Designing a minibinder for a DUF1937 protein

The target is a DUF1937 domain-containing protein from the Parcubacteria group.

Target sequence: MKKCPYWTRARRLSLSRAASFAEVGMIAQSVLHSFPKHEHGSIIQVCGPISTGGFNSVKLNFLVFADAVRLLRERGDHVFDQTPLEEGVSRIWEEWKSDPENSGYCWPILDEIYLPLFESKLIGTLFFLPGWENSTGTCWERARGLALKLRIEPYPEDLYRTIIESHGLIHP

Starting binder: SDNIDPRRPLTPSEYVEFAADILPGSGMSEEERRSFLRMYVKVRRGGKEVSEEELDRLFAALEEELRRR

Predicted complex (target, then binder):
Amino acid sequence: MKKCPYWTRARRLSLSRAASFAEVGMIAQSVLHSFPKHEHGSIIQVCGPISTGGFNSVKLNFLVFADAVRLLRERGDHVFDQTPLEEGVSRIWEEWKSDPENSGYCWPILDEIYLPLFESKLIGTLFFLPGWENSTGTCWERARGLALKLRIEPYPEDLYRTIIESHGLIHP
Amino acid sequence: SDNIDPRRPLTPSEYVEFAADILPGSGMSEEERRSFLRMYVKVRRGGKEVSEEELDRLFAALEEELRRR
Repeated sequence: MKKCPYWTRARRLSLSRAASFAEVGMIAQSVLHSFPKHEHGSIIQVCGPISTGGFNSVKLNFLVFADAVRLLRERGDHVFDQTPLEEGVSRIWEEWKSDPENSGYCWPILDEIYLPLFESKLIGTLFFLPGWENSTGTCWERARGLALKLRIEPYPEDLYRTIIESHGLIHP
Repeated sequence: SDNIDPRRPLTPSEYVEFAADILPGSGMSEEERRSFLRMYVKVRRGGKEVSEEELDRLFAALEEELRRR
């Protein structure tokens, strides 16, 4: 399976040594900026459940999400692949969670990683996977995308059906 | 390269190396690269501002590093 060309070895290494969500966000921004300039403003991001909602399994949600990004890329879309972020986000989230001052939903993931990505003007369209309504983070992304006047589209139904059938899953 | 304690202070050469590793590719202006470096140093220091004098030194070193790569 062909890797995203913008996730270089150096950027992946940088994720492993990132000290904060803000640093992860800067790495993600660098990936967006590495797209050819004529694609800036038309980059697609897939939005969907990972940590909450969806199939109520982080593992299953991630597999479906990764397939969703892959299928769009295979048909030629200019898609930001955020799946490499997951390991670094999870590591920093565990550290965040271990601080007794921190409880509840980890809003810094959204505020320090995704808000700057949306505000960059590089992403033009958000594709929403079915089940986004029961994911806290994905609901936030939709509200923010609307406020920033990004295009909001449902993820293509025929592609989604292919994905869930390949995993033996039933639409959430 | 080595396992780095993410919370320890970075040396000037580490700031340059790490910023170069994550800096976006071609198509950024000099002003944009300098702004990226300022933000990277600030983020790595937990939000503390970097002085213009230190930023000038780090940026000159960053630009030299980028030419070598």

Every structure and binding outcome here is a computer prediction, and none is measured.

What happens when the binder takes p.Gly27Asp in a loop and p.Arg44Lys in its second helix?

Prediction: The mutant ranks about the same, so the starting binder remains the running best. Lys44 keeps the salt bridge to target Glu23 but lacks arginine's hydrogen bond to the backbone of target Arg17. Hydrogen bonds from binder positions 27 and 40, to target Lys37 and Glu23 respectively, also go. Keeping the positive charge may be enough at position 44.

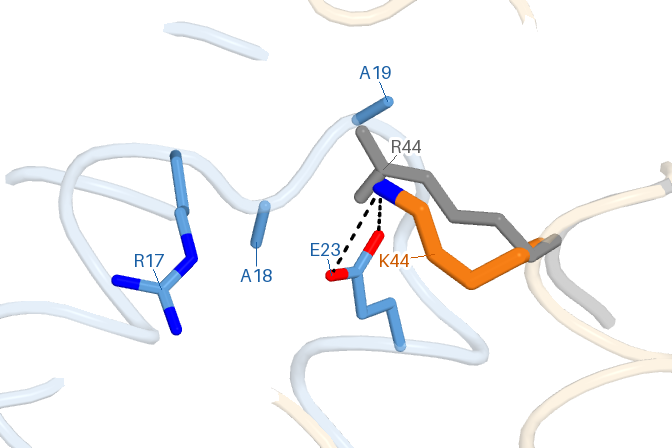
The change p.Arg44Lys beside target Arg17 and Glu23, with the old side chain gray, the new one orange and target residues blue. In every panel, a dashed line is a polar contact in that particular model; only those that persist from model to model count as bonds in the text.

How does the binder fare with p.Phe18Tyr and p.Leu23Val in the first helix, plus p.Pro24Gly just beyond it?

Prediction: It is strongly disfavored by the calculation. In the running best, Phe18 lies against target Arg17, the Leu23 backbone bonds to target Arg11, and Pro24 rests on target Ser30 and His33. The mutant cannot be placed reliably. Valine and glycine may loosen the helix end, but no single change can be blamed.

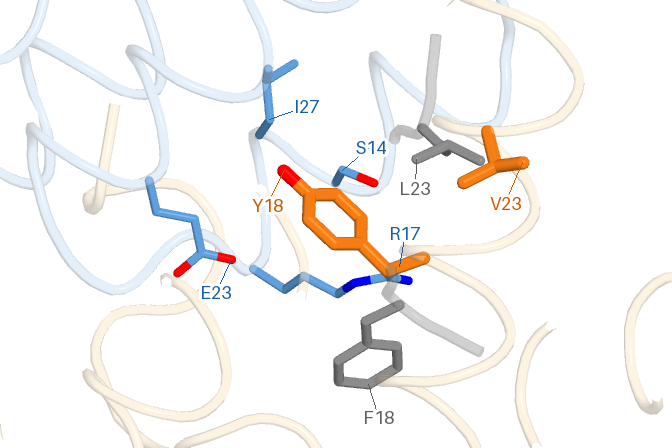
The changes p.Phe18Tyr and p.Leu23Val, overlaid on the earlier pose, near target Ser14, Arg17, Glu23 and Ile27.

What about p.Ser1Lys at the binder's tip with p.Asp21Val in the first helix?

Prediction: This mutant ranks far worse, and its position on the target is uncertain. Ser1 only grazes target Arg17, whereas Asp21 forms a salt bridge with it and touches target Ala10. Valine cannot pair with that charge, making it the likelier culprit.

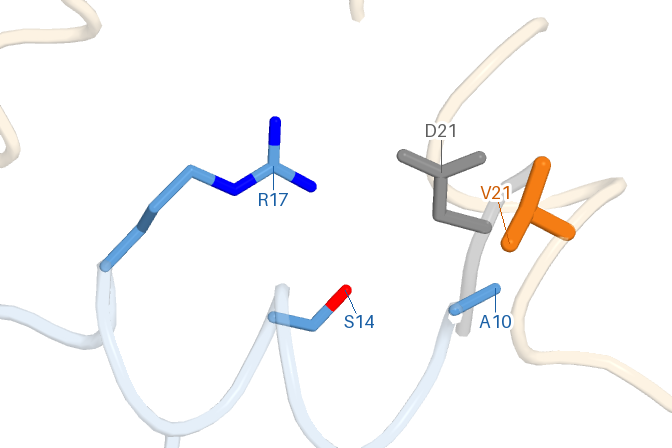
The change p.Asp21Val with target Ala10, Ser14 and Arg17.

Suppose the binder carries p.Arg7Val in its opening loop, with p.Ile22Val and p.Arg44Met in its helices. What follows?

Prediction: Binding is much less likely, by the model, and no dependable complex emerges. Arg7 only brushes target Glu95, but Ile22 sits against target Ile27 and bonds through its backbone to target Ser30. Shortening that side chain, or removing the charge with which Arg44 pairs to target Glu23, could account for the drop.

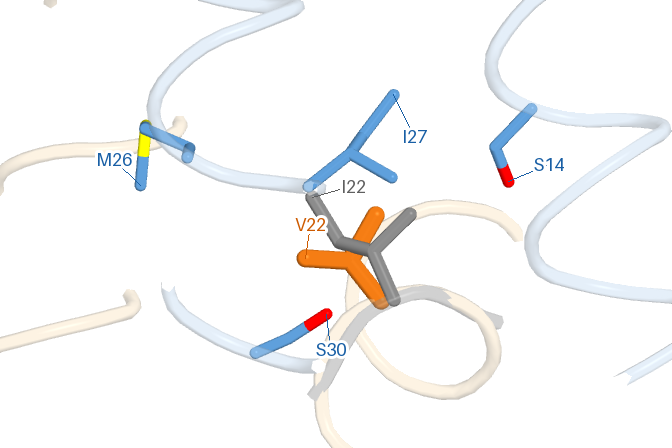
The change p.Ile22Val, overlaid on the earlier pose, among target Ser14, Met26, Ile27 and Ser30.

Where would you rank p.Phe18Asp and p.Leu23Trp in the first helix, together with p.Met39Ile in the second?

Prediction: The mutant ranks far worse, with no trustworthy placement. It gives up the ring lying on target Arg17, adds bulk where the binder's backbone meets target Arg11, and puts a branched side chain where flexible Met39 meets target Met26. Any of these might spoil the fit.

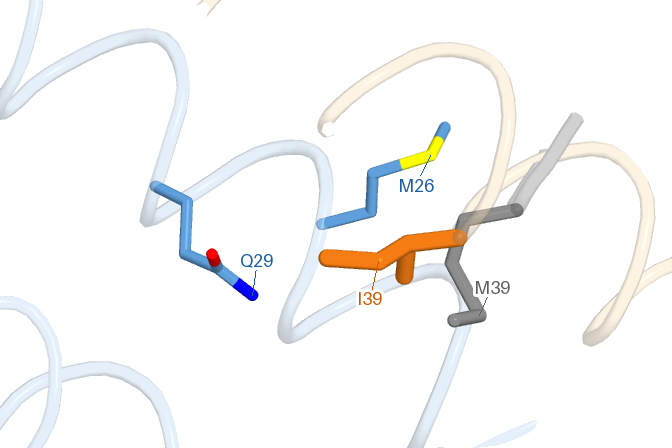
The change p.Met39Ile near target Met26 and Gln29.

And if the first helix takes p.Phe18Ser and p.Ile22Pro?

Prediction: The calculation heavily disfavors the pair and leaves the binding geometry unresolved. Serine is probably too small to cover target Arg17 as Phe18 does, while proline may distort the helix where Ile22 meets target Ile27 and Ser30.

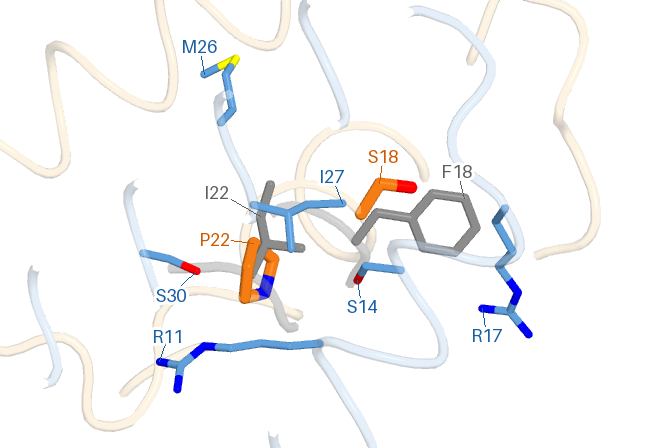
The changes p.Ile22Pro and p.Phe18Ser with target Arg11, Arg17, Ile27 and Ser30.

What do p.Ser1Leu at the tip and p.Gly27Gln in the loop between the helices do?

Prediction: This mutant ranks better and becomes the running best. Leu1 gives up serine's faint touch on target Arg17. Gln27 keeps glycine's backbone bond to target Lys37, lies against that residue, and adds hydrogen bonds to the backbone of target His33, Ser34 and Lys37. Its long, amide-tipped side chain plausibly explains the gain, though the changes are not separated.

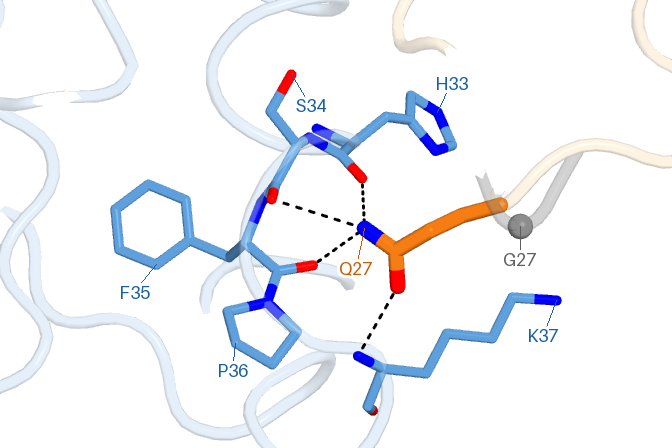
The change p.Gly27Gln beside target His33, Ser34 and Lys37.

Building on that, what comes of the loop changes p.Ile4Leu and p.Pro24Ser, with p.Tyr40Phe in the second helix?

Prediction: The mutant is strongly favored by the calculation, and all three changes enter the running best. Phe40 still rests on target Glu23 and Met26, without tyrosine's hydrogen bond to Glu23. Ser24 trades proline's contacts with target Ser30 and His33 for a backbone bond to target Arg11, and binder Gly25 gains one to target Ser34. Binder positions 4 and 7 let go of target Arg17 and Glu95, and Gln27 loses its backbone bond to target Lys37. This mutant alone cannot tell us which change matters.

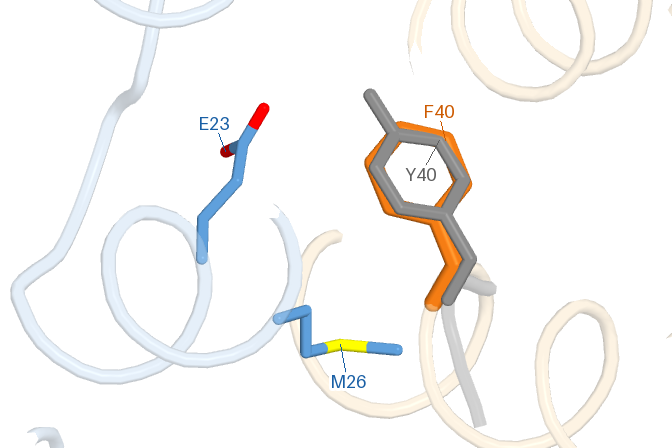
The change p.Tyr40Phe against target Glu23 and Met26.

What if p.Leu4Ile and p.Phe40Tyr restore two original residues while Ser24 stays?

Prediction: The mutant ranks far worse than the running best and cannot be placed with confidence. Leu4 has no lasting target contact, while Phe40 lies on target Glu23 and Met26, so suspicion falls on position 40. Ser24 evidently cannot sustain the gain alone.

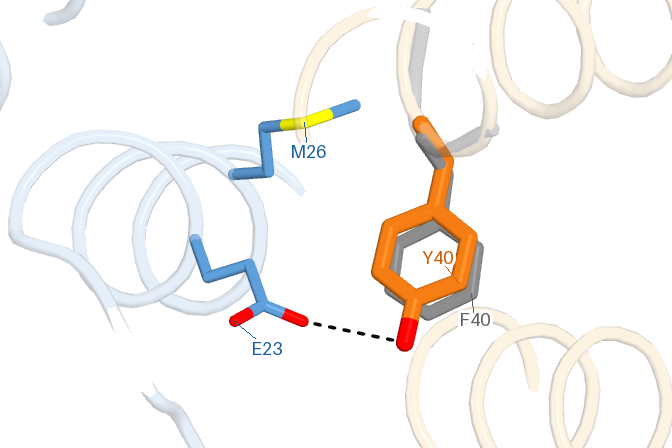
The change p.Phe40Tyr beside target Glu23 and Met26.

How do p.Leu4Ile and p.Phe40Tyr fare alongside the loop change p.Ser29Thr?

Prediction: By the model, this mutant is far less likely to bind. Tyr40 regains its hydrogen bond to target Glu23, and Gln27 its backbone bond to target Lys37, while Ile4 and Thr29 skim target Arg17 and Lys37, respectively. These added contacts do not explain the loss.

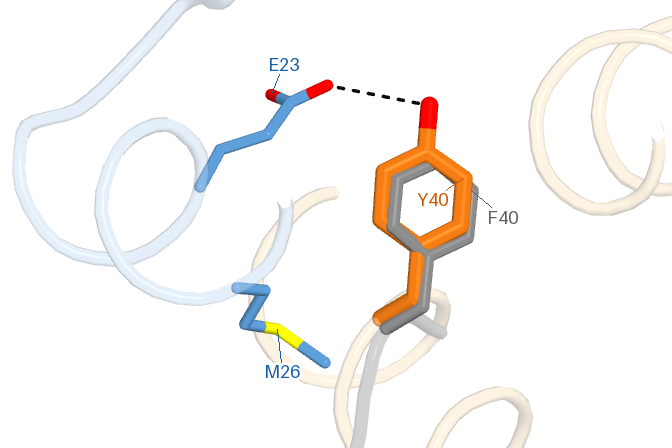
Target Glu23 and Met26 around the change p.Phe40Tyr.

What would you expect from p.Leu4Ile with p.Gln27Gly?

Prediction: The ranking is essentially unchanged, and the running best stays. Position 4 remains free of steady contact. Gly27 keeps a backbone-to-backbone bond with target His33 but loses glutamine's packing on target Ser34 and Lys37. Binder Ser26 and Phe40 slip off target His33 and Met26, perhaps offset as binder Ile22 and Met28 reach target Ser14 and Ser30.

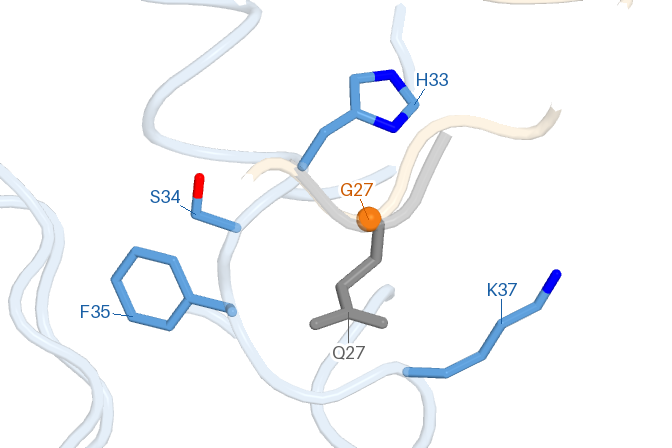
The change p.Gln27Gly near target His33, Ser34 and Lys37.

Now combine p.Leu4Ile, p.Gln27Gly and p.Phe40Tyr. Where does that land?

Prediction: It ranks far worse, with no reliable pose. Only tyrosine's hydroxyl separates it from the previous mutant, which isolates position 40. One inference is that a polar group fitted beside target Glu23 and Met26 costs more than its hydrogen bond repays, a handicap the starting binder would share.

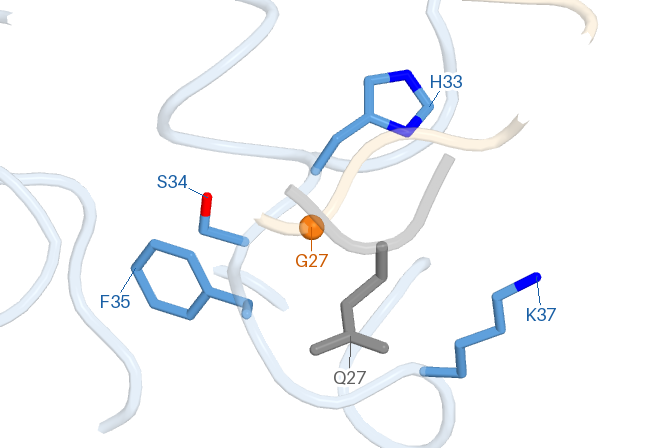
The change p.Gln27Gly, overlaid on the earlier pose, with target His33, Ser34 and Lys37.

What about p.Leu4Ile and p.Gln27Gly with the loop change p.Ser24Lys?

Prediction: The mutant is about as likely to bind, by the model, and is not carried forward. Gly27 only grazes target Lys37, and binder Ser26 leaves target His33. Lys24 keeps serine's backbone bond to target Arg11, which may be why such different side chains both serve.

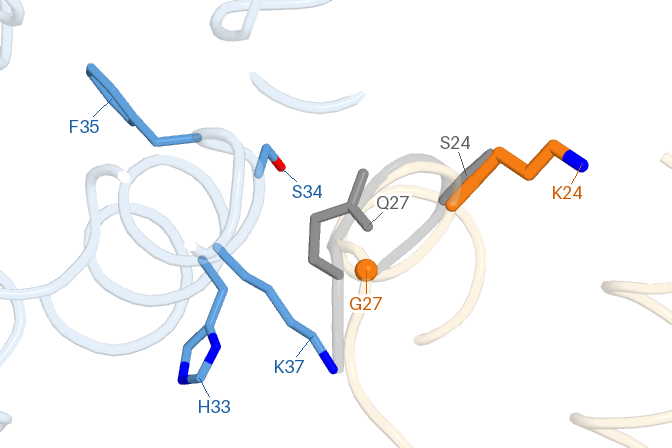
The changes p.Gln27Gly and p.Ser24Lys with target His33, Ser34 and Lys37.

How does the running best respond to p.Leu1Ser and p.Gln27Gly?

Prediction: The calculation neither favors nor disfavors the pair, so the running best stands. Neither residue at position 1 holds the target, and Gly27 just brushes target His33 and Lys37. Binder Met28 gains contact with target Ser30 as binder Ser26 loses target His33. The earlier benefit of Leu1 and Gln27 apparently depends on the surrounding sequence.

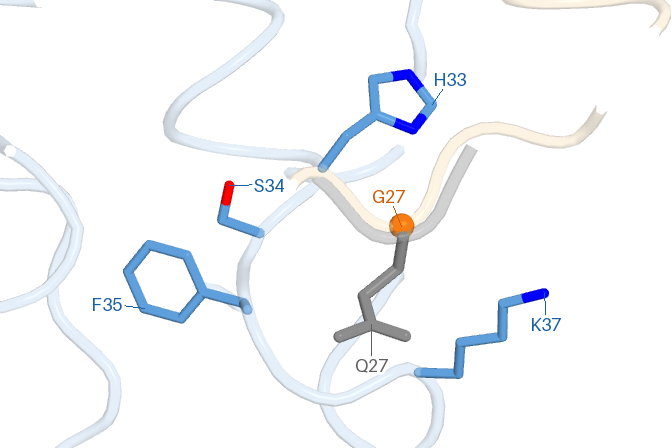
Target His33, Ser34, Phe35 and Lys37 around the change p.Gln27Gly.

And what of p.Gln27Gly with p.Phe40Tyr, leaving Leu4 in place?

Prediction: The mutant is sharply disfavored, and its placement is uncertain. It removes the glutamine lying on target Ser34 and Lys37 and adds a hydroxyl to the ring on target Glu23 and Met26. Since other mutants tolerate Gly27, tyrosine is again the probable cause.

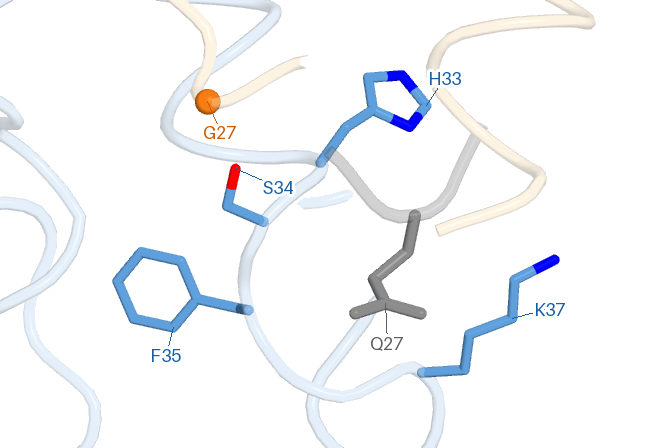
The change p.Gln27Gly, set onto the earlier pose, beside target His33, Ser34 and Lys37.

The best design overall carries p.Ser1Leu, p.Ile4Leu, p.Pro24Ser, p.Gly27Gln and p.Tyr40Phe. It ranks far better than the start, and its interface is predicted with confidence.

Final binder: LDNLDPRRPLTPSEYVEFAADILSGSQMSEEERRSFLRMFVKVRRGGKEVSEEELDRLFAALEEELRRR

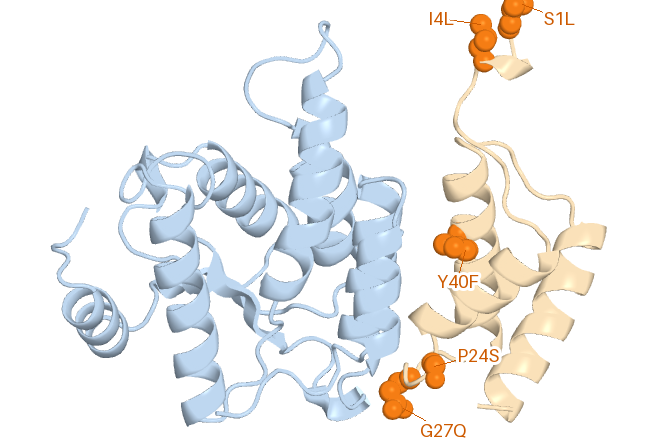
The final complex, with the target pale blue, the binder pale orange and side chains that differ from the start as orange spheres.

So what does this target want from a binder? Most clearly, the predictions favor phenylalanine over tyrosine at position 40, where it joins nonpolar Phe36, Met39 and Val43 around target Met26. The favored designs also keep a positive side chain at 44 for target Glu23, an aromatic Phe18 and acidic Asp21 for target Arg17, and a nonpolar Ile22 for target Ile27, although these positions are tested only in combinations.

The binder's loop from 24 to 28 meets target Arg11, His33, Ser34 and Lys37, partly through its backbone. With Phe40 present, it accepts serine or lysine at 24 and glutamine or glycine at 27, and positions 1 and 4 seem to matter little. The predictions argue against disturbing the first helix's contact face, removing the charges at 21 and 44, or restoring the hydroxyl at 40 for the sake of a hydrogen bond.